The target is the pyocin activator protein PrtN, from Pseudomonadota.

Target sequence: MKTEFVLLACYEKPLIPLETFCTDIMGIKLQTARNRIAAGTFPVPLTRTGSSPMVHISDAAKYIDQQRESAA

Starting antibody Fv, numbered sequentially along each chain: VH: QVQLQQSGPRLVRPSQTLSLTCAISGDSISSSYSSWSWIRQSPSRGLEWLGRTNPGSSGSNYYAVSVKSRITVNPDTSRNQFTLQLNSVTPEDTALYYCARYSNDDEEDDLRFYWGQGTLVTVSS VL: QSALTQPASVSGSPGQSITISCTGTSSDVRNMPYVSWYQQHPDKAPKVLLYWVSQRPSGVSSRFSGSKSGNTASLTISGLQAEDQADYHCSSNDKNNRLVFGGGTKLTVL

In silico complex, binder last:
Amino acid sequence: MKTEFVLLACYEKPLIPLETFCTDIMGIKLQTARNRIAAGTFPVPLTRTGSSPMVHISDAAKYIDQQRESAA
Amino acid sequence: QVQLQQSGPRLVRPSQTLSLTCAISGDSISSSYSSWSWIRQSPSRGLEWLGRTNPGSSGSNYYAVSVKSRITVNPDTSRNQFTLQLNSVTPEDTALYYCARYSNDDEEDDLRFYWGQGTLVTVSS
Amino acid sequence: QSALTQPASVSGSPGQSITISCTGTSSDVRNMPYVSWYQQHPDKAPKVLLYWVSQRPSGVSSRFSGSKSGNTASLTISGLQAEDQADYHCSSNDKNNRLVFGGGTKLTVL
């Protein structure tokens, strides 16, 4: 089963808030993510909707798949 | 004490390729959660970020829209340096060029910023 | 193209507070949670004063503070000192994590 479909089943939206991506998927503090974004090292692109940064489910899925491959 | 040392030509002819090198000491270009950028500054356009490479992470390169058709930023891990190549230059590419490192310290949850000394590049006939 | 607009110059007297604005004029700047501020003295590289609107890196004086309201971010320098005379630049990231700078503001301390 593709990771993207699993995430879509969990979140039921194509975009999830940055804070949700950090806590649920990356396991890091929001402040750590802010530092990485400012440093230009954050591992996924951010989507703008209004004033809140969002992560597209496809990009979250790519991140998960990349982590699975490097965990060998 | 991380240091960024720039080198490269100071005069480039129009239509040629501008090439600059940024050598890193005191840390590895492959260090986690660091990004490596080229930024330029001119009186007419101010500061312009040109591009970034992240060899110590998942490694996407990012380029400014204004130069993305002409620019390459390359890490060289064996020499602990990264380069800027800007093709087909014109006099409007005359600027002071900086390399820069941005990184975070996960233990202190703090941002660290390092800039090279700057290289003035003149593009003229 | 997207642009961040800053006043060309501001001035103040020692001990006063001054504010420098950075206003987004396009859709890219409507998402300015990523605003950063840089100080640049003559013949030197810029240094970061603030990132993420109001966060100070280690070693930056608490006299520098930041805020954002709507499409405008602000840098406030309290207790103005002679060494604060410099150029100040704002920046933001677009949706593809590309950095964009404002035009810069020259601060004169009278």

All structures and binding effects here are computed predictions, not measurements.

Problem 1. If VH Ser35Thr, VH Ser103Gly and VL Trp52Leu were made, would binding suffer?

Solution. Yes, predicted binding suffers badly, and no reliable complex emerges. In the starting design, which remains the parent, VH Ser35 hydrogen-bonds to the backbone of target Ala39 and VL Trp52 rests against target Arg34 and Ile37. Disturbing either could be responsible.

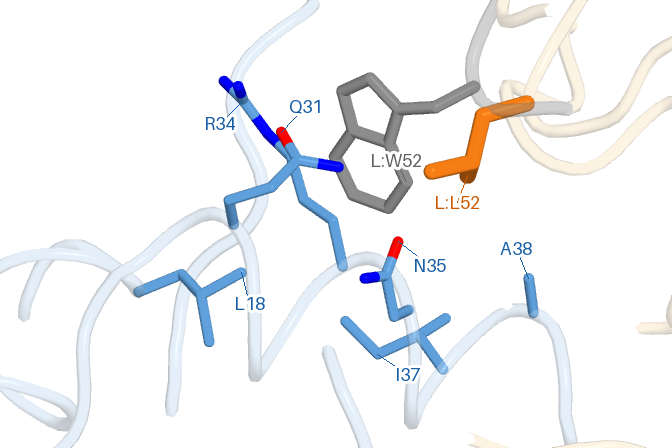
VL Trp52Leu, with the old side chain gray, the new one orange, and target residues including Arg34 and Ile37 blue. Only one of the repeated predictions is pictured each time, with dashes for its possible hydrogen bonds; the discussion ignores those that don't recur across predictions.

Problem 2. VL Asn31Gln with VL Pro33Leu: good idea or bad idea for binding?

Solution. Neither, really: predicted binding holds about steady, and the parent stays. The longer VL Gln31 leans on target Arg48, while leucine simply takes over proline's contact with target Pro53.

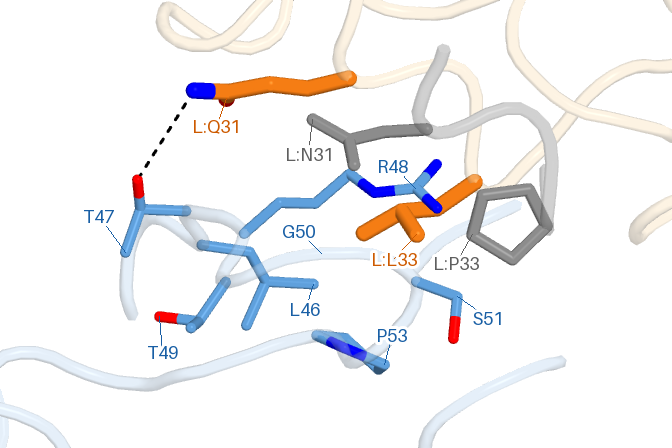
VL Pro33Leu and Asn31Gln near target Arg48, Gly50 and Pro53.

Problem 3. What are VH Tyr102Ser, VH Glu108Asp and VL Pro33Gly likely to do to binding?

Solution. Next to nothing is predicted, so the parent stays. VH Ser102 still touches target Ala39 and bonds to its backbone as VH Ser35 loses that bond, perhaps an even trade. VH residue 108 makes no lasting contact either way, and VL Gly33 lets go of target Pro53.

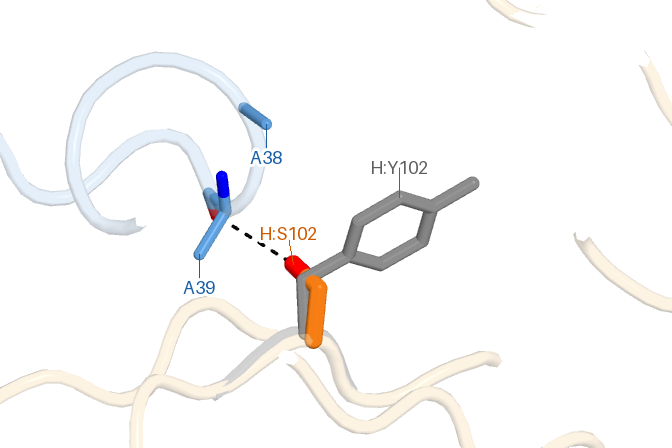
VH Tyr102Ser beside target Ala38 and Ala39.

Problem 4. What do VH Tyr33Ser and VL Pro33Gln do to affinity for the target?

Solution. They raise predicted affinity, and this variant becomes the parent. The mutated positions give up contacts with target Arg36 and Pro53, but VH Ser35, Ser57 and Asn104 settle against target Gly40, Thr41 and Arg36, respectively. Removing the bulky tyrosine may let these loops approach, though neither mutation is tested alone.

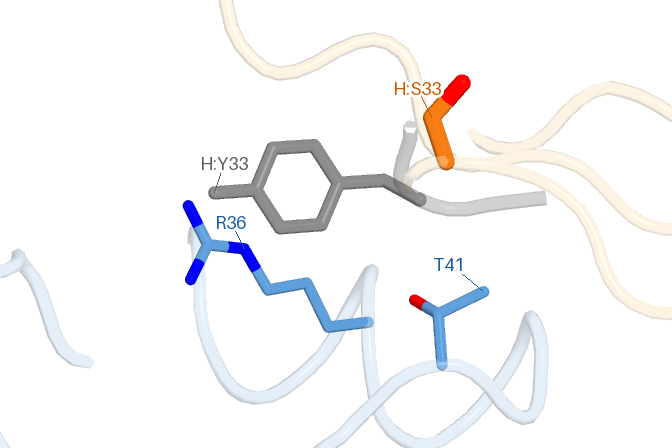
VH Tyr33Ser beside target Arg36 and Thr41.

Problem 5. Are VH Ser34Tyr, VH Asp110Gln and VL Tyr51Leu tolerated without loss of affinity?

Solution. No, predicted affinity falls sharply, with no dependable pose, and the parent stays. The two VH residues only graze the target in the parent, whereas VL Tyr51 hydrogen-bonds to target Asn35 and covers target Ala38. Leucine cannot make that bond, which may contribute.

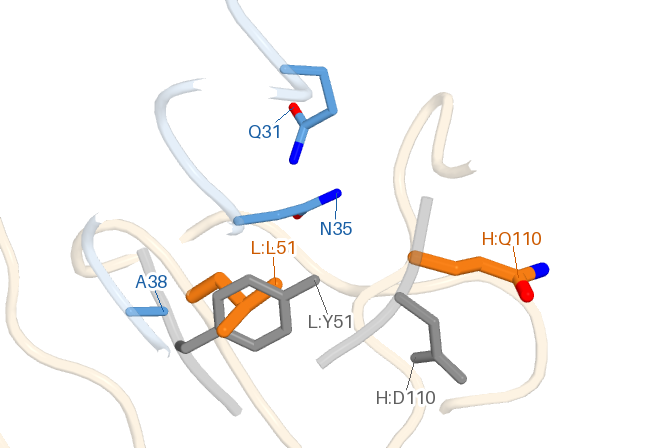
VL Tyr51Leu and VH Asp110Gln near target Gln31, Asn35 and Ala38.

Problem 6. Can a variant with VH Asn54Asp, Ser57Thr and Asp110Met out-bind the parent?

Solution. Yes, it is predicted to, and it becomes the parent. The pose shifts: VH residues 54 and 57 release the target's Gly40 backbone and Thr41, and VH Arg52 takes over both contacts. VH Tyr102 gains target Arg36, while VH Ser35 loses its bond to target Ala39. VH residue 110 still only brushes target Asn35, so the benefit may lie in the rearrangement.

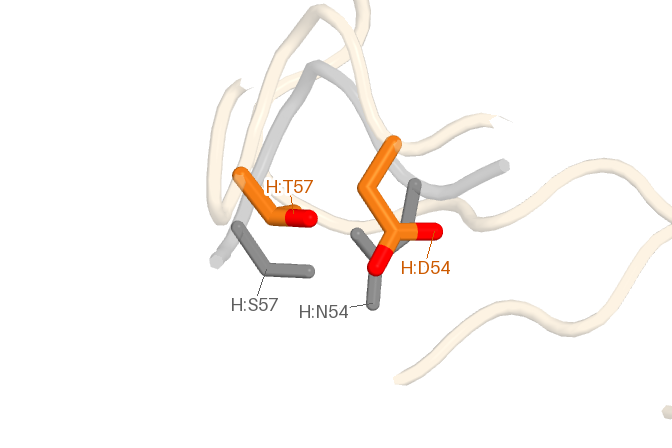
VH Asn54Asp and Ser57Thr, with the old binder laid onto the new pose.

Problem 7. If VH Asp54Asn, VH Thr57Ser and VL Gln33Pro were made, would binding suffer?

Solution. Yes, modelled binding suffers severely, with no trustworthy pose, so the parent stays. All three mutations restore starting residues at positions with little or no contact in the parent. The contacts do not explain this loss.

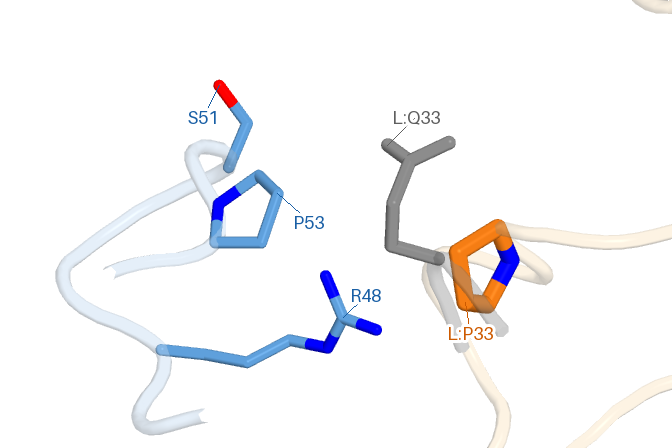
VL Gln33Pro near target Arg48, Ser51 and Pro53.

Problem 8. VH Met110Asp with VL Tyr34Asp: good idea or bad idea for binding?

Solution. Predicted binding drops, so the pair is not kept. VL Tyr34 lies against target Ile37, Leu46, Arg48 and Pro53 and bonds to the backbone of target Thr47. Aspartate keeps target Ile37 and forms a salt bridge with target Arg48, which in this setting may not repay the lost aromatic surface. VH residue 110 loses its faint contact.

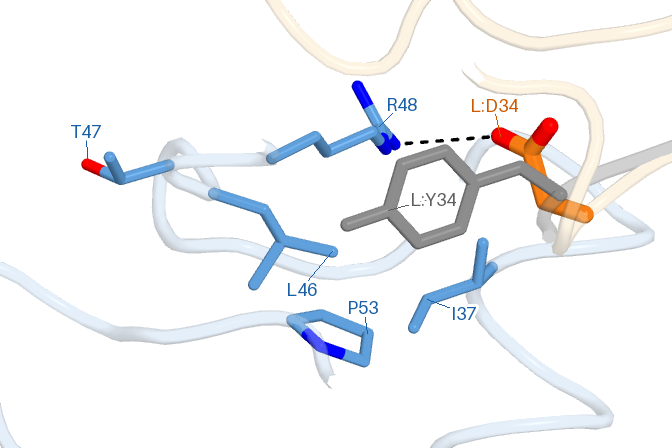
VL Tyr34Asp among target Ile37, Leu46, Thr47, Arg48 and Pro53.

Problem 9. What are VH Asp54Asn and Met110Asp likely to do to binding?

Solution. They are expected to diminish it, and the parent stays. The pose shifts, restoring the bonds from VH Asn54 and Ser35 to the target backbone at Gly40 and Ala39. That apparently fails to offset VH Arg52 losing its hold on target Gly40 and Thr41, and VH Tyr102 leaving target Arg36.

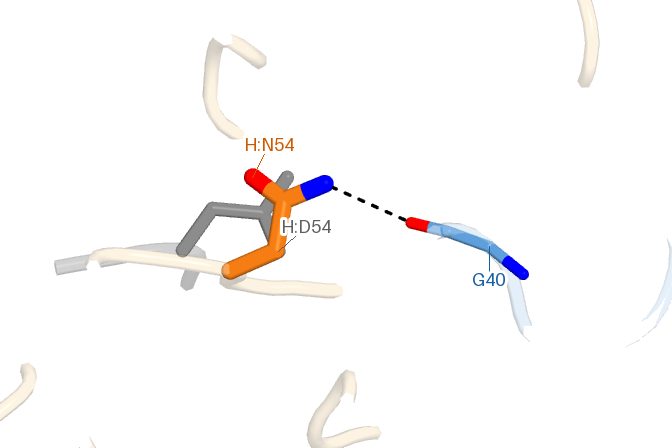
VH Asp54Asn beside target Gly40, with the old binder laid onto the new pose.

Problem 10. What do VL Ser27Asp and Asn97Asp do to affinity for the target?

Solution. They greatly reduce predicted affinity, leaving no credible complex, and are dropped. The parent's VL Asn97 hydrogen-bonds to target Arg48 and the backbone of target Phe42 and Val44, while VL Ser27 merely skims that arginine. Aspartate lacks asparagine's hydrogen-bond donor, which may matter more than any attraction to a nearby positive charge.

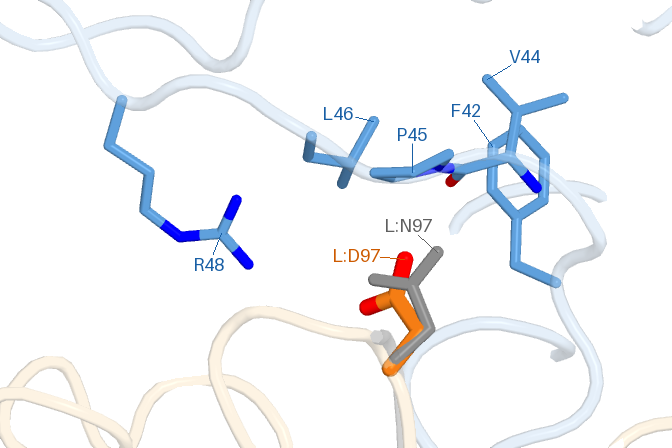
VL Asn97Asp near target Phe42, Val44 and Arg48.

Problem 11. Are VH Asp54Asn, VH Met110Asp and VL Gln33Pro tolerated without loss of affinity?

Solution. No, computed affinity falls, and the parent stays. The VH contacts rearrange much as in trial 9. VL residue 33 trades glancing contacts with target Ser51 and Pro53 for packing against target Arg48, which does not rescue the VH pair.

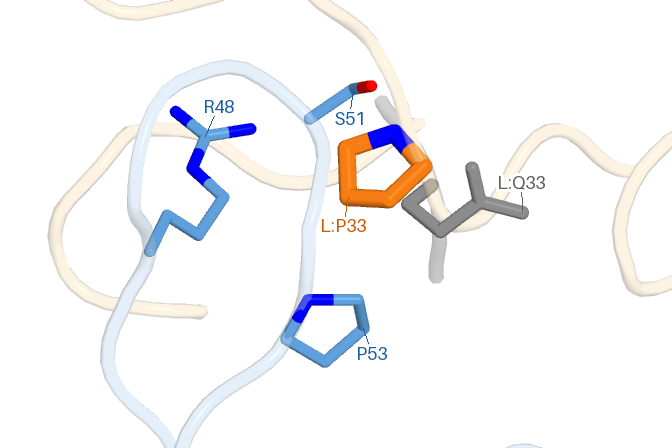
VL Gln33Pro beside target Arg48, Ser51 and Pro53.

Problem 12. Can a variant with VL Ser36Tyr, Asp94Glu and Asn97Tyr out-bind the parent?

Solution. No, it is predicted to fall far short and cannot be placed reliably, so the parent stays. VL Asp94, through its backbone, and VL Asn97 both bond to target Arg48 in the parent, and VL Ser36 just reaches target Ala38. Larger side chains may crowd this region and break those bonds.

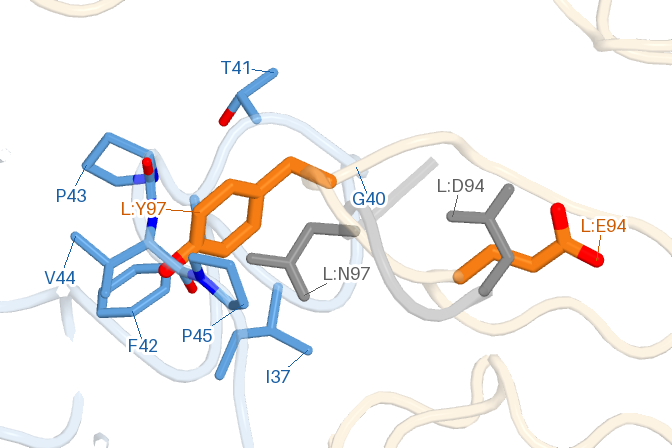
VL Asn97Tyr and Asp94Glu, laid onto the parent's pose, near target Phe42, Pro43 and Val44.

Problem 13. If VH Arg52Ser, VL Gln33Met and VL Asn97Gln were made, would binding suffer?

Solution. Yes, predicted binding suffers heavily, and none is kept. In a shifted pose, VH Ser52 lacks arginine's bond to target Gly40, and VL Met33 hardly reaches target Arg48. VL Gln97 touches target Phe42 and Leu46 but makes none of asparagine's hydrogen bonds, suggesting that the amide's reach matters.

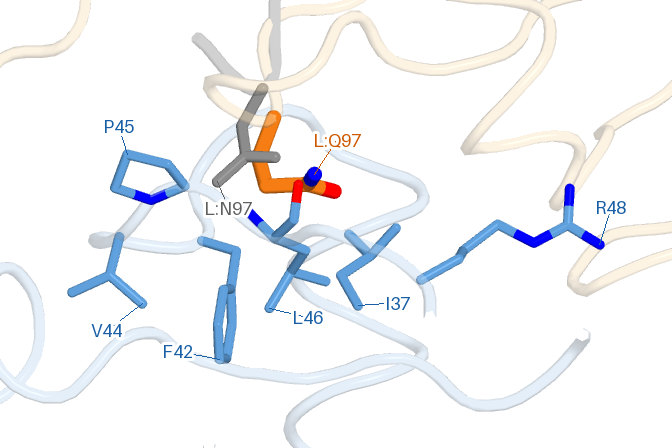
VL Asn97Gln near target Phe42, Val44, Leu46 and Arg48.

Problem 14. VH Leu111Val with VL Gln33His and VL Trp52Asp: good idea or bad idea for binding?

Solution. Predicted binding drops steeply, no convincing pose remains, and the parent stays. Its VL Trp52 spans target Leu18, Arg34, Ile37 and Pro53, a largely nonpolar patch that probably suits aspartate poorly. Shortening VH Leu111 may also loosen its fit against target Asn35 and Ala38.

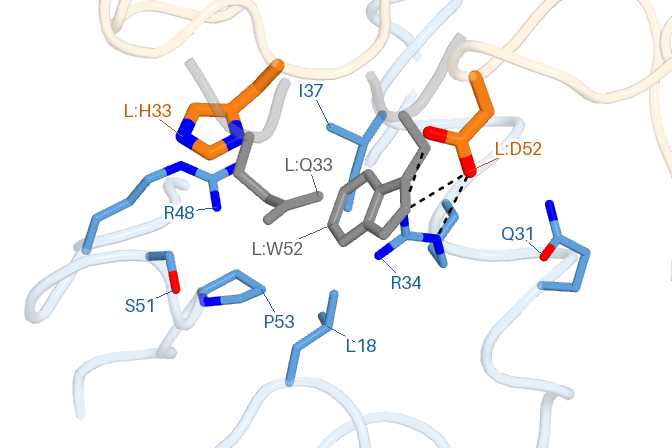
VL Trp52Asp and Gln33His near target Leu18, Arg34, Ile37 and Pro53.

Problem 15. What are VH Asp54Asn, VH Met110Asp and VL Tyr34Asp likely to do to binding?

Solution. They are predicted to enhance it, and all three are kept. The pose shifts, VH Asn54 and Ser35 regain their bonds to the target backbone, and VL Asp34 replaces tyrosine's broad packing with a salt bridge to target Arg48. Trial 9 lacks only VL Tyr34Asp and trial 8 only VH Asp54Asn, yet both lose to the same parent. The salt bridge may therefore pay off only in the pose that accompanies VH Asn54.

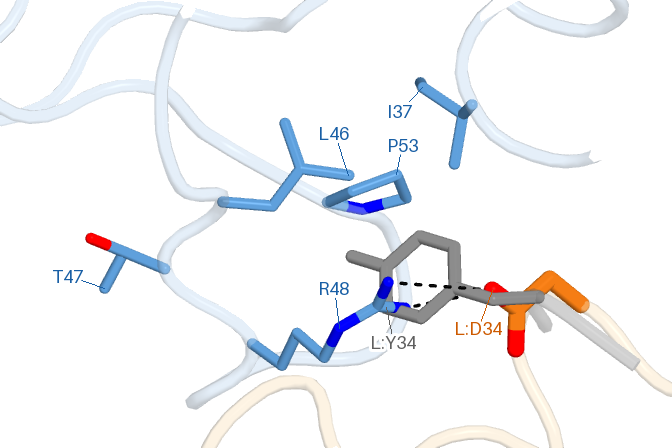
VL Tyr34Asp with target Ile37, Leu46, Arg48 and Pro53.

The trial 15 variant ranks best overall, with predicted binding far better than the start. It differs from the start by VH Tyr33Ser, VH Ser57Thr, VL Pro33Gln and VL Tyr34Asp.

Final sequence: VH: QVQLQQSGPRLVRPSQTLSLTCAISGDSISSSSSSWSWIRQSPSRGLEWLGRTNPGTSGSNYYAVSVKSRITVNPDTSRNQFTLQLNSVTPEDTALYYCARYSNDDEEDDLRFYWGQGTLVTVSS VL: QSALTQPASVSGSPGQSITISCTGTSSDVRNMQDVSWYQQHPDKAPKVLLYWVSQRPSGVSSRFSGSKSGNTASLTISGLQAEDQADYHCSSNDKNNRLVFGGGTKLTVL

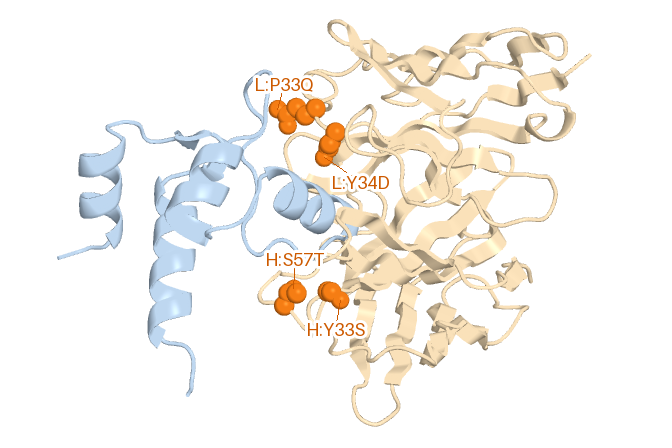
The final complex, with the target pale blue, the binder pale orange, and side chains that differ from the start as orange spheres.

Against this target, the predictions favor small hydrogen-bonding side chains, VH Ser35 and Asn54, facing the backbone of target Ala39 and Gly40. Along the target helix, they favor aromatic or nonpolar bulk: VL Trp52 on target Arg34 and Ile37, VL Tyr51 on target Asn35, and VH Leu111 on target Ala38. Acidic VH Asp106, VH Asp109 and VL Asp34 pair with target Arg36, Lys29 and Arg48, respectively, and the amides of VL Gln33 and Asn97 also bond to target Arg48.

The predictions disfavor replacing VL Asn97 or stripping the rings from VL Tyr51 and Trp52, although each such change comes with other mutations. They also disfavor VL Asp34 in the variant retaining VH Asp54, so those two positions are best chosen together.